Binder mutations at the Zeta toxin interface

The target was Zeta toxin from Pseudomonadota.

Target sequence: MSKQSPINLICGPVGSGKSTYANQLAEQLDAVVFSMDEWMAKLFQPDIPKGTTVNSMTPEWFAERVDRCESMIYALAEAVLRRGRSVILDLGFIRKARRNKAYNFATNLGIAHTLHYVNTEESIRRMRVEHRNRVGGSTYAFRVTPEMFDFAERMFEAPTSEELGNARIVSMTGTSDN

Starting binder sequence: MKRYIDELLKNSDLTDDKKEKAKKILDKQFEIFEEMMKEYAPSSEMAFQAFALFQKGIKALFDELSEYYKKN

Modelled complex:
């Protein structure tokens, strides 16, 4: 029997439709969505370094800012949850360590959580990225090359069997269930 | 990235020996970057942005190596 958890985590590989699914779920649950990509764009897009050498490459720059956003998001999510509202954490969650932090957050509050694994088939995900390139809808105006797609694919750490024991697996194929 | 590095070197006027030396340096930088991203990357979108910035850095390093090898 499926119960609606107040804490909802969204994960999935590149191009899976995570944000679309998150928005649909938010409407269903009347939930507050926290989007890491949105926060990063609104807070830090103008600060992304423009001059580049190898020394200006910045995984640490991104990690530090993601950690700041994450800290604030968890603080606000707790406030929302204490008011009896559901949250959706659309924080990327491509690495298990980040998902574990969310599980600990839920455990420390004594509040139920569900992992939503948006496991859309690769050919569909590649097609979506190619469409994004053609219509120019990217927030960061980057054309995503096949090499970039493959890189992001390698960064995704699929949920383990233990994680899947408390998960919903969905596919965003565009199938209507009107 | 490996294809991008290979194309930079293919289109250069460096000797084969200097191309091989440059390739080792550039490939090592990408290896380090990839391992860091496995540890830190939060989302696919952030991975894209970091990759794009890194690629610009690789081009800049390639230009520095090319200038060095032309003088030596």
């Amino acid at each position: 029997m499926s119960k609606q958890s107040p804490i909802n985590l969204i994960c999935g590989p590149v191009g899976s439709g995570k944000s679309t699914y998150a928005n649909q779920l938010a409407e269903q649950l009347d939930a507050v969505v926290f989007s890491m990509d949105e926060w990063m764009a609104k807070l830090f897009q103008p600060d992304i370094p423009k001059g580049t050498t190898v020394n200006s490459m910045t995984p640490e720059w991104f990690a530090e800012r993601v950690d700041r956003c994450e800290s604030m998001i968890y603080a606000l999510a707790e406030a929302v949850l204490r008011r009896g509202r559901s949250v959706i954490l659309d924080l990327g969650f491509i690495r298990k360590a980040r998902r574990n932090k969310a599980y600990n957050f839920a455990t420390n509050l004594g509040i139920a959580h569900t992992l939503h694994y948006v496991n859309t088939e690769e050919s569909i995900r590649r097609m979506r990225v190619e469409h994004r390139n053609r219509v120019g809808g990217s927030t960061y105006a980057f054309r995503v090359t096949p090499e970039m797609f493959d890189f992001a694919e390698r960064m995704f750490e699929a949920p383990t069997s233990e994680e899947l024991g408390n998960a919903r697996i969905v596919s965003m194929t565009g199938t209507s269930d009107n | 990235m490996k294809r991008y590095i290979d194309e930079l070197l293919k289109n250069s006027d460096l000797t084969d020996d200097k191309k091989e030396k440059a390739k080792k340096i550039l490939d090592k930088q990408f290896e380090i970057f990839e391992e860091m991203m496995k540890e830190y990357a939060p989302s696919s979108e952030m991975a894209f942005q970091a990759f794009a910035l890194f690629q610009k850095g690789i081009k800049a390093l390639f230009d520095e190596l090319s200038e060095y090898y032309k003088k030596n």

All structures and binding outcomes below were predicted computationally, and none was measured.

1. When the binder underwent Gly57→Asn, its complex with the target was predicted to form about as readily as before. Gly57, in helix 3, had no stable target contact, whereas asparagine reached target Val54. The added contact brought no evident benefit, and the starting design remained the running best.

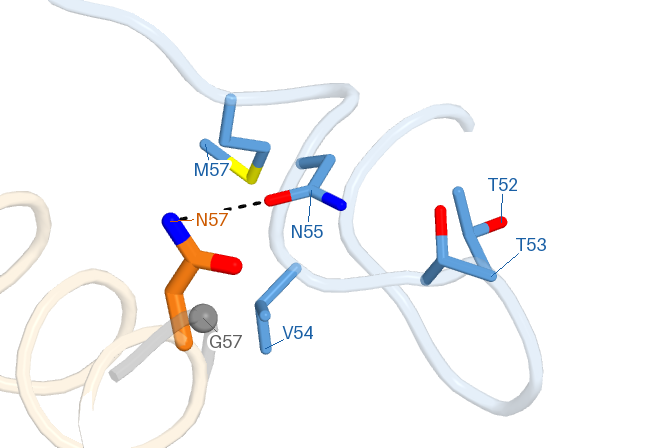
Gly57→Asn near target Val54, Asn55 and Met57, with the old residue in gray, the new side chain in orange and target residues in blue. Each close-up shows one of several predicted models, with close polar atoms joined by dashes; the text goes by what most predictions agree on, which may be fewer bonds.

2. The Ala50→Tyr + Ile58→Leu substitutions were essentially neutral with respect to predicted affinity. Tyrosine rested against target Phe62, as alanine had, so the larger side chain found no new partner. Neither residue at binder position 58 engaged the target.

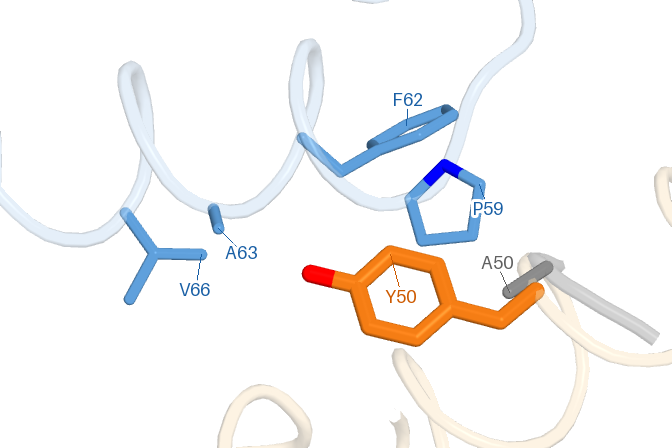
Ala50→Tyr with target Pro59, Phe62, Ala63 and Val66.

3. Carrying Leu53→Met, the binder formed an interaction whose modelled strength roughly matched that of the running best. Methionine kept leucine's contact with target Phe62 and also reached Met57, consistent with a conservative hydrophobic exchange.

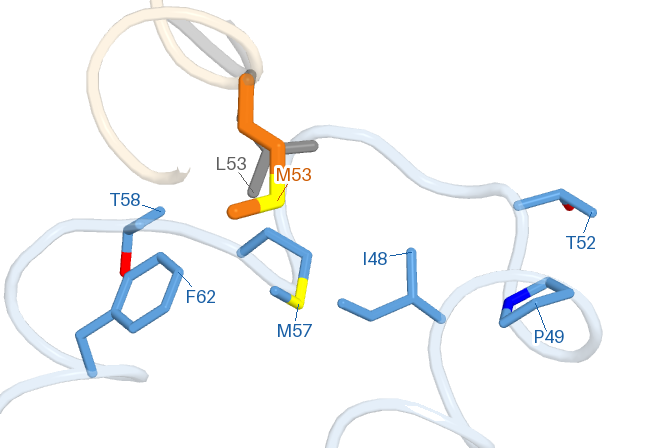
Leu53→Met with target Ile48, Met57 and Phe62.

4. Within the binder, the Glu34→Val change did not appreciably alter computed affinity. Glu34, in helix 2, had lain against target Phe151 and formed a salt bridge with Arg154, whereas valine only grazed these residues and Met155. The salt bridge therefore appeared dispensable.

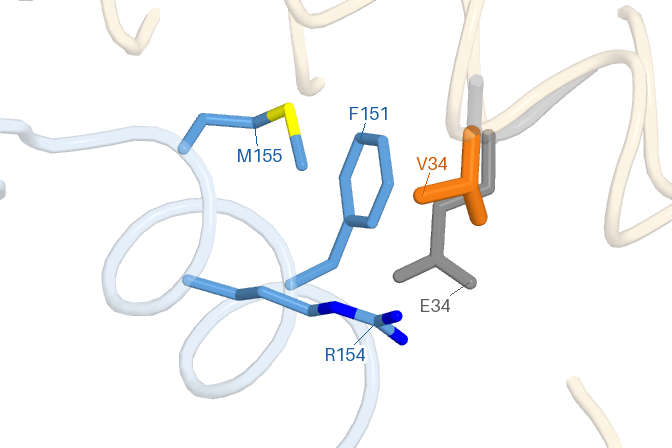
Glu34→Val with target Phe151, Arg154 and Met155.

5. With Ser44→Val, the complex was predicted to form less readily. Ser44 had sat against target Val14 at the start of binder helix 3. The mutant could not be placed reliably on the target, so its contacts were unknown; a β-branched side chain may have been too bulky here.

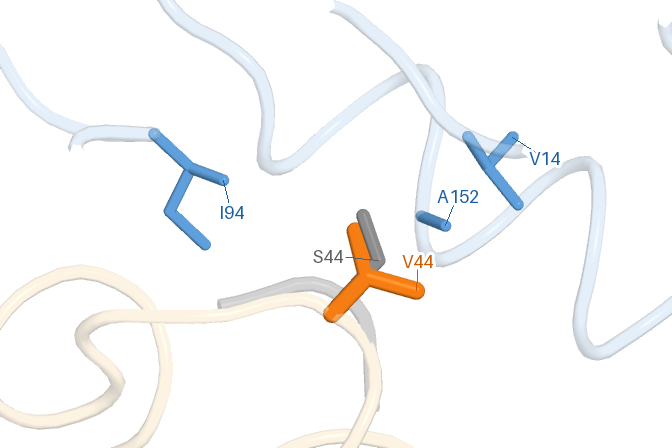
Ser44→Val with target Val14, Ile94 and Ala152.

6. The Gln29→Leu + Phe48→Trp substitutions reduced predicted affinity. Binder position 29 made no lasting contact before or after. Tryptophan retained phenylalanine's contacts with target Val14, Val144, Met148 and Ala152, reached Val129 and Phe142, and hydrogen-bonded to the Met148 backbone. These gains did not explain the decline. The larger ring may have fitted the hydrophobic pocket less well, but neither mutation was tested alone.

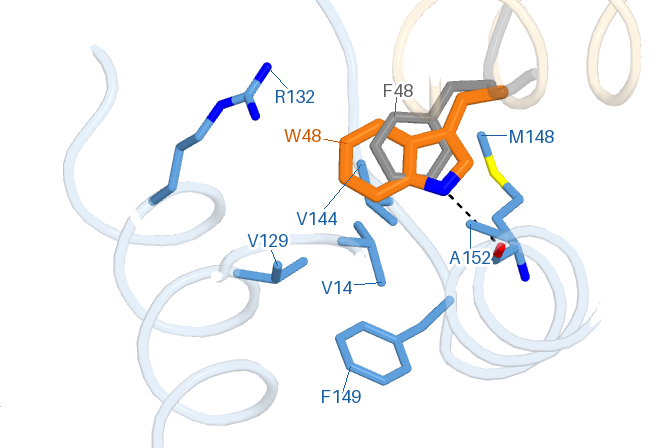
Phe48→Trp with target Val14, Val129, Val144, Met148 and Ala152.

7. Carrying Ala41→Arg, the binder formed an interaction predicted to be far weaker than that of the running best. Ala41, in the loop between helices 2 and 3, had lightly brushed target Ile94 and Arg95. No dependable binding arrangement emerged for the mutant, possibly because a long, positive side chain was crowded there or repelled by target Arg95.

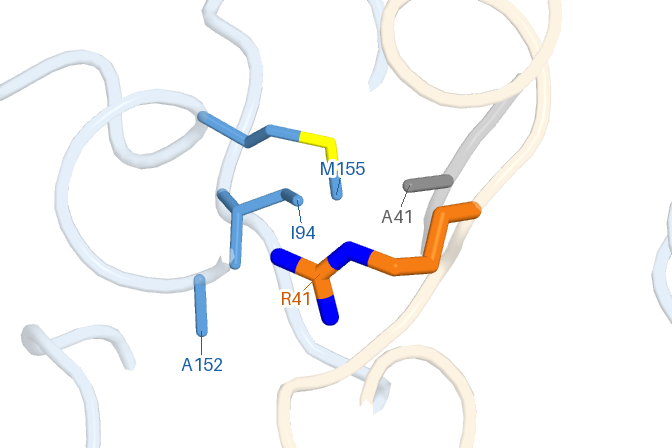
Ala41→Arg with target Ile94, Ala152 and Met155.

8. Within the binder, the Tyr4→Phe change left expected affinity about the same. Either ring, in helix 1, made only glancing contact with target Glu147, suggesting that the hydroxyl contributed little.

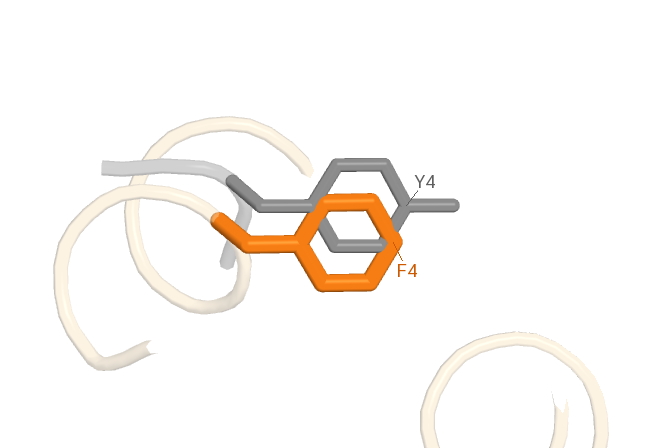
Tyr4→Phe, with no target residue near enough to be drawn.

9. After Tyr4→Lys + Leu53→Asn, the complex was predicted to form about as readily. Lysine gave up the marginal contact with target Glu147, and asparagine lay against target Met57 in place of Phe62. Binder position 53 thus seemed not to require a hydrophobic residue.

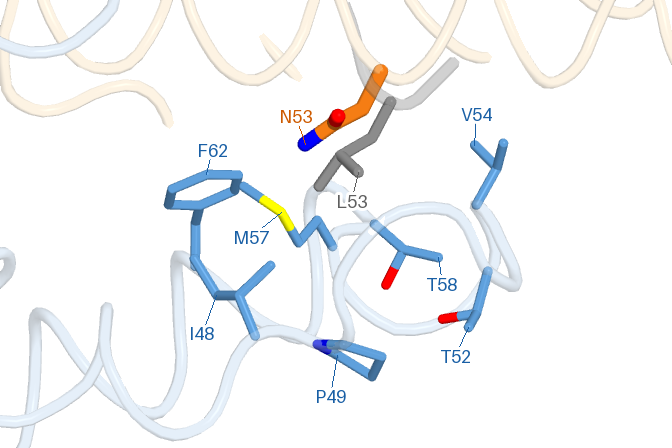
Leu53→Asn with target Ile48, Met57 and Phe62.

10. The Pro42→Asp + Met46→Ala substitutions reduced modelled affinity. In the binder loop, Pro42 had contacted target Val66 and made main-chain hydrogen bonds with Phe93 and Ile94, while binder Met46 had met target Met40 and Phe62. The mutant's placement was uncertain. A charge in hydrophobic surroundings, the loss of methionine's bulk, or both could have been responsible.

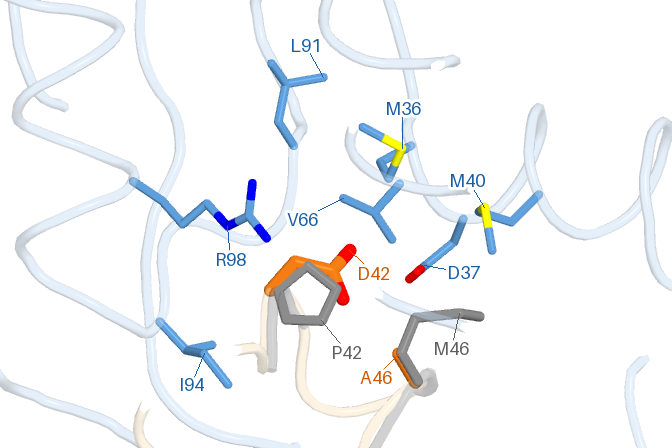
Pro42→Asp + Met46→Ala with target Met40, Val66, Ile94 and Arg98.

11. Carrying Lys56→Thr + Leu61→Phe, the binder roughly matched the running best in predicted binding strength. Neither helix 3 position held a persistent target contact before or after, which probably accounted for the tolerance.

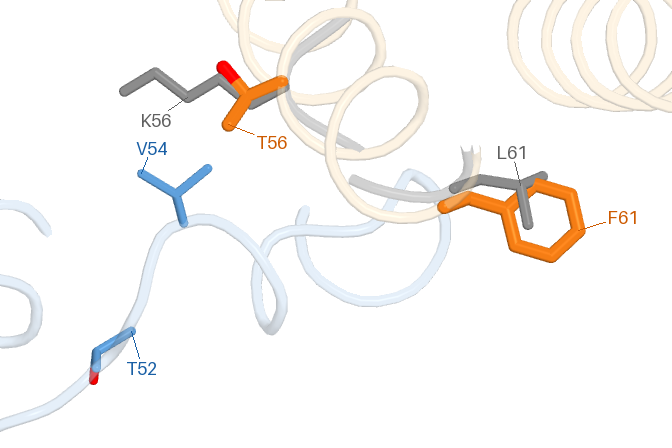
Lys56→Thr + Leu61→Phe with target Thr52 and Val54.

12. Within the binder, the Glu34→Phe + Ala52→Glu changes decreased computed affinity. Phenylalanine lay against target Phe151, Arg154 and Met155 without the former salt bridge, and glutamate replaced alanine against target Phe142. Because mutant 4 had tolerated losing that bridge, a carboxylate against the aromatic ring was a plausible cause, although the bulk of binder Phe34 could not be excluded.

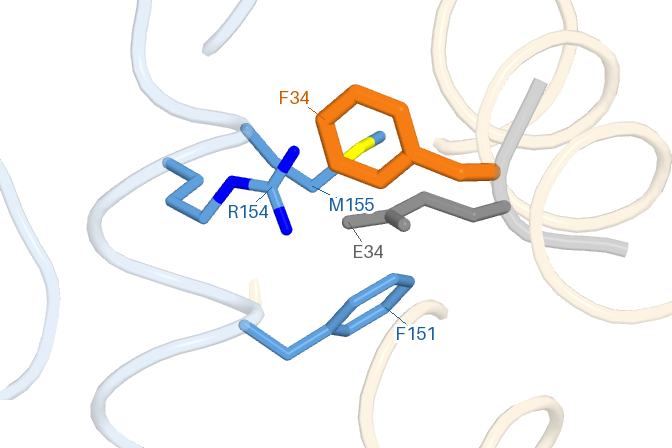
Glu34→Phe with target Phe151, Arg154 and Met155.

13. When the binder underwent Glu20→Lys, the complex was expected to form about as readily. Neither side chain at this helix 2 position engaged the target, so the charge reversal presumably mattered little. The starting design was still the running best.

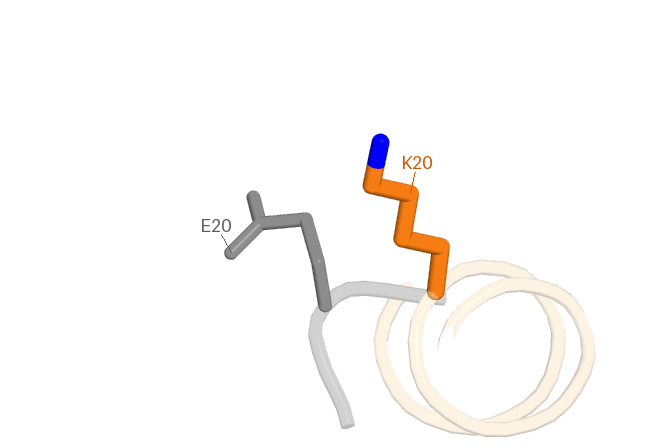
Glu20→Lys, with no target residue near enough to be drawn.

14. The Pro42→Ser substitution greatly enhanced predicted affinity, and this mutant became the running best. Serine preserved the contact with target Val66 and the main-chain hydrogen bonds with Phe93 and Ile94, and also met Arg98. Nearby, binder Ala41, Ala47 and Phe48 settled against target Ile94, Ala152 and Phe142, respectively, while binder Met46 lost target Met40. Removing the rigid proline ring may have let the loop and adjoining helix seat more closely.

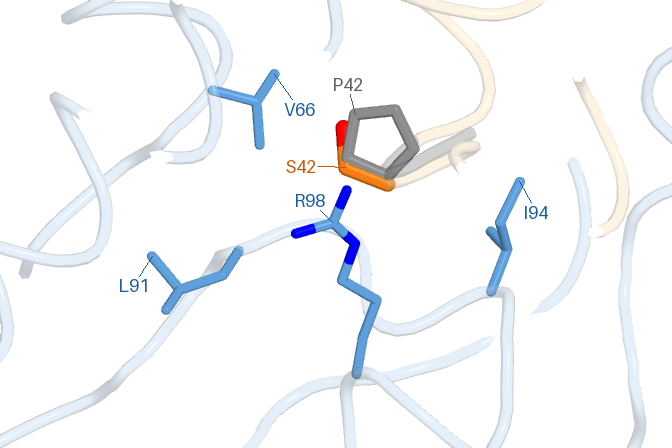
Pro42→Ser with target Val66, Leu91, Ile94 and Arg98.

15. Carrying Met36→Lys + Ala47→Val, the binder formed an interaction predicted to be stronger than that of the running best. Lysine, in helix 2, kept methionine's contacts with target Pro59 and Glu60, adding a salt bridge to Glu60 and a hydrogen bond to the Ser56 backbone. Valine, in helix 3, extended alanine's contacts with target Phe151 and Ala152 to Met155. Charge pairing, fuller hydrophobic packing or both may have helped. Both mutations were carried forward with Ser42 in the new running best.

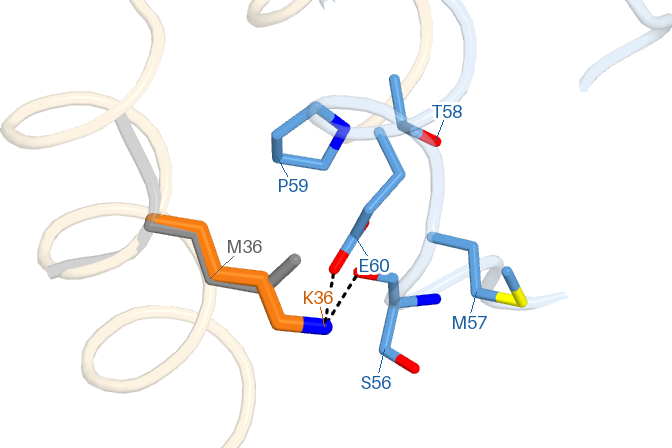
Met36→Lys with target Ser56, Pro59 and Glu60.

16. Within the binder, the Phe51→His change did not noticeably alter predicted affinity. Histidine lay against target Met148 and Phe151 just as phenylalanine had, suggesting that a more polar ring sufficed at this helix 3 position.

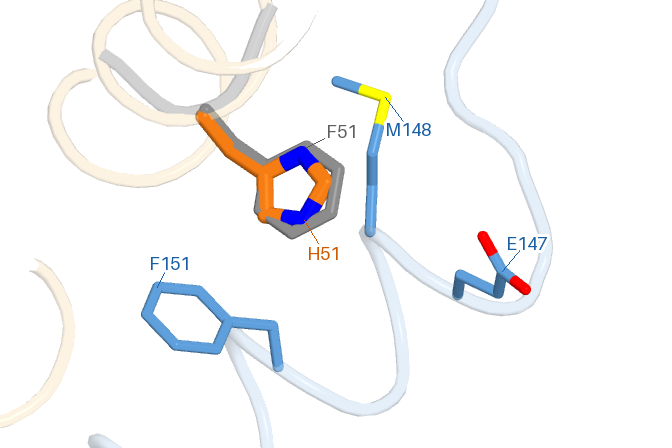
Phe51→His with target Glu147, Met148 and Phe151.

17. With Leu61→Lys, the complex was predicted to form about as readily. In the running best, Leu61 now touched target Val54. Lysine maintained this contact, probably through the aliphatic part of its side chain.

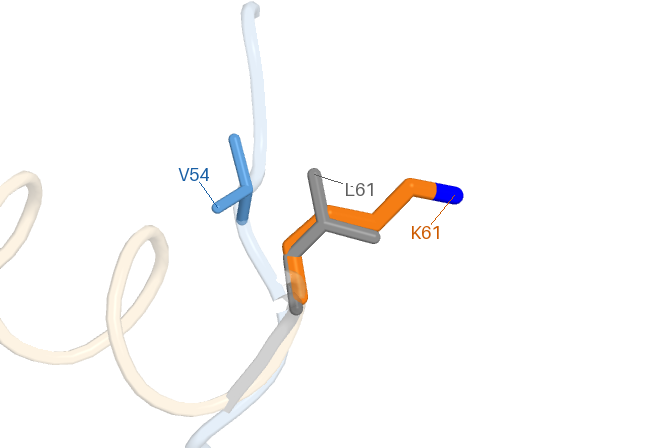
Leu61→Lys with target Val54.

18. The Gln49→Ile + Phe51→Tyr substitutions were roughly neutral with respect to modelled affinity and were not retained. Isoleucine lost glutamine's hydrogen bond to target Gln45, kept Phe62 and Phe142, and gained Tyr140, so added packing may have offset the polar loss. Tyrosine preserved the ring contacts with target Met148 and Phe151.

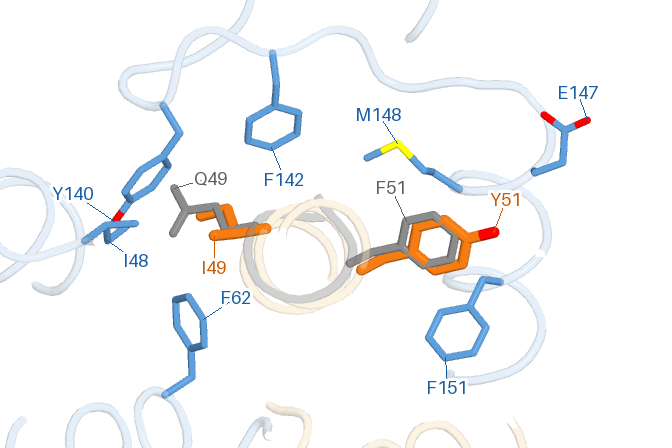
Gln49→Ile + Phe51→Tyr with target Phe62, Tyr140, Phe142, Met148 and Phe151.

The best design overall was mutant 15, which carried Met36→Lys + Pro42→Ser + Ala47→Val and was predicted to bind far better than the starting design, with a confidently modelled interface.

Final binder sequence: MKRYIDELLKNSDLTDDKKEKAKKILDKQFEIFEEKMKEYASSSEMVFQAFALFQKGIKALFDELSEYYKKN

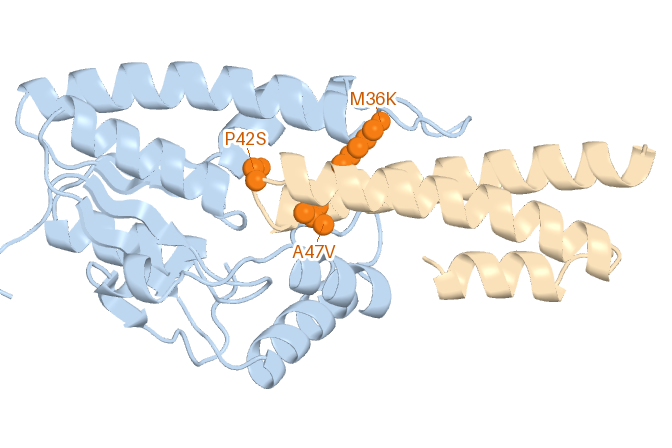
The final complex, with the target in pale blue, the binder in pale orange and the side chains from Met36→Lys + Pro42→Ser + Ala47→Val as orange spheres.

Overall, the predictions favored small residues in and beside the binder loop that hydrogen-bonded to the backbone of target Phe93 and Ile94. Serine at position 42 gave the largest gain, and alanine at 41 and serine at 44 were preferred to the larger residues tried. On either side, binder Phe33, Met37, Val47 and a ring at 51 covered target Phe151, binder Met46 and Ala50 met target Phe62, and binder Phe48 occupied the pocket lined by target Val14, Val144 and Met148. Lysine at 36, facing target Glu60, was favored jointly with valine at 47. Binder positions 4, 20, 49–51, 53, 56–58 and 61 tolerated the replacements tried, and 34 accepted valine. The changes to avoid, by these predictions, were Ala41→Arg above all, Ser44→Val, and the pairs Gln29→Leu + Phe48→Trp, Pro42→Asp + Met46→Ala and Glu34→Phe + Ala52→Glu, whose individual effects remained unresolved.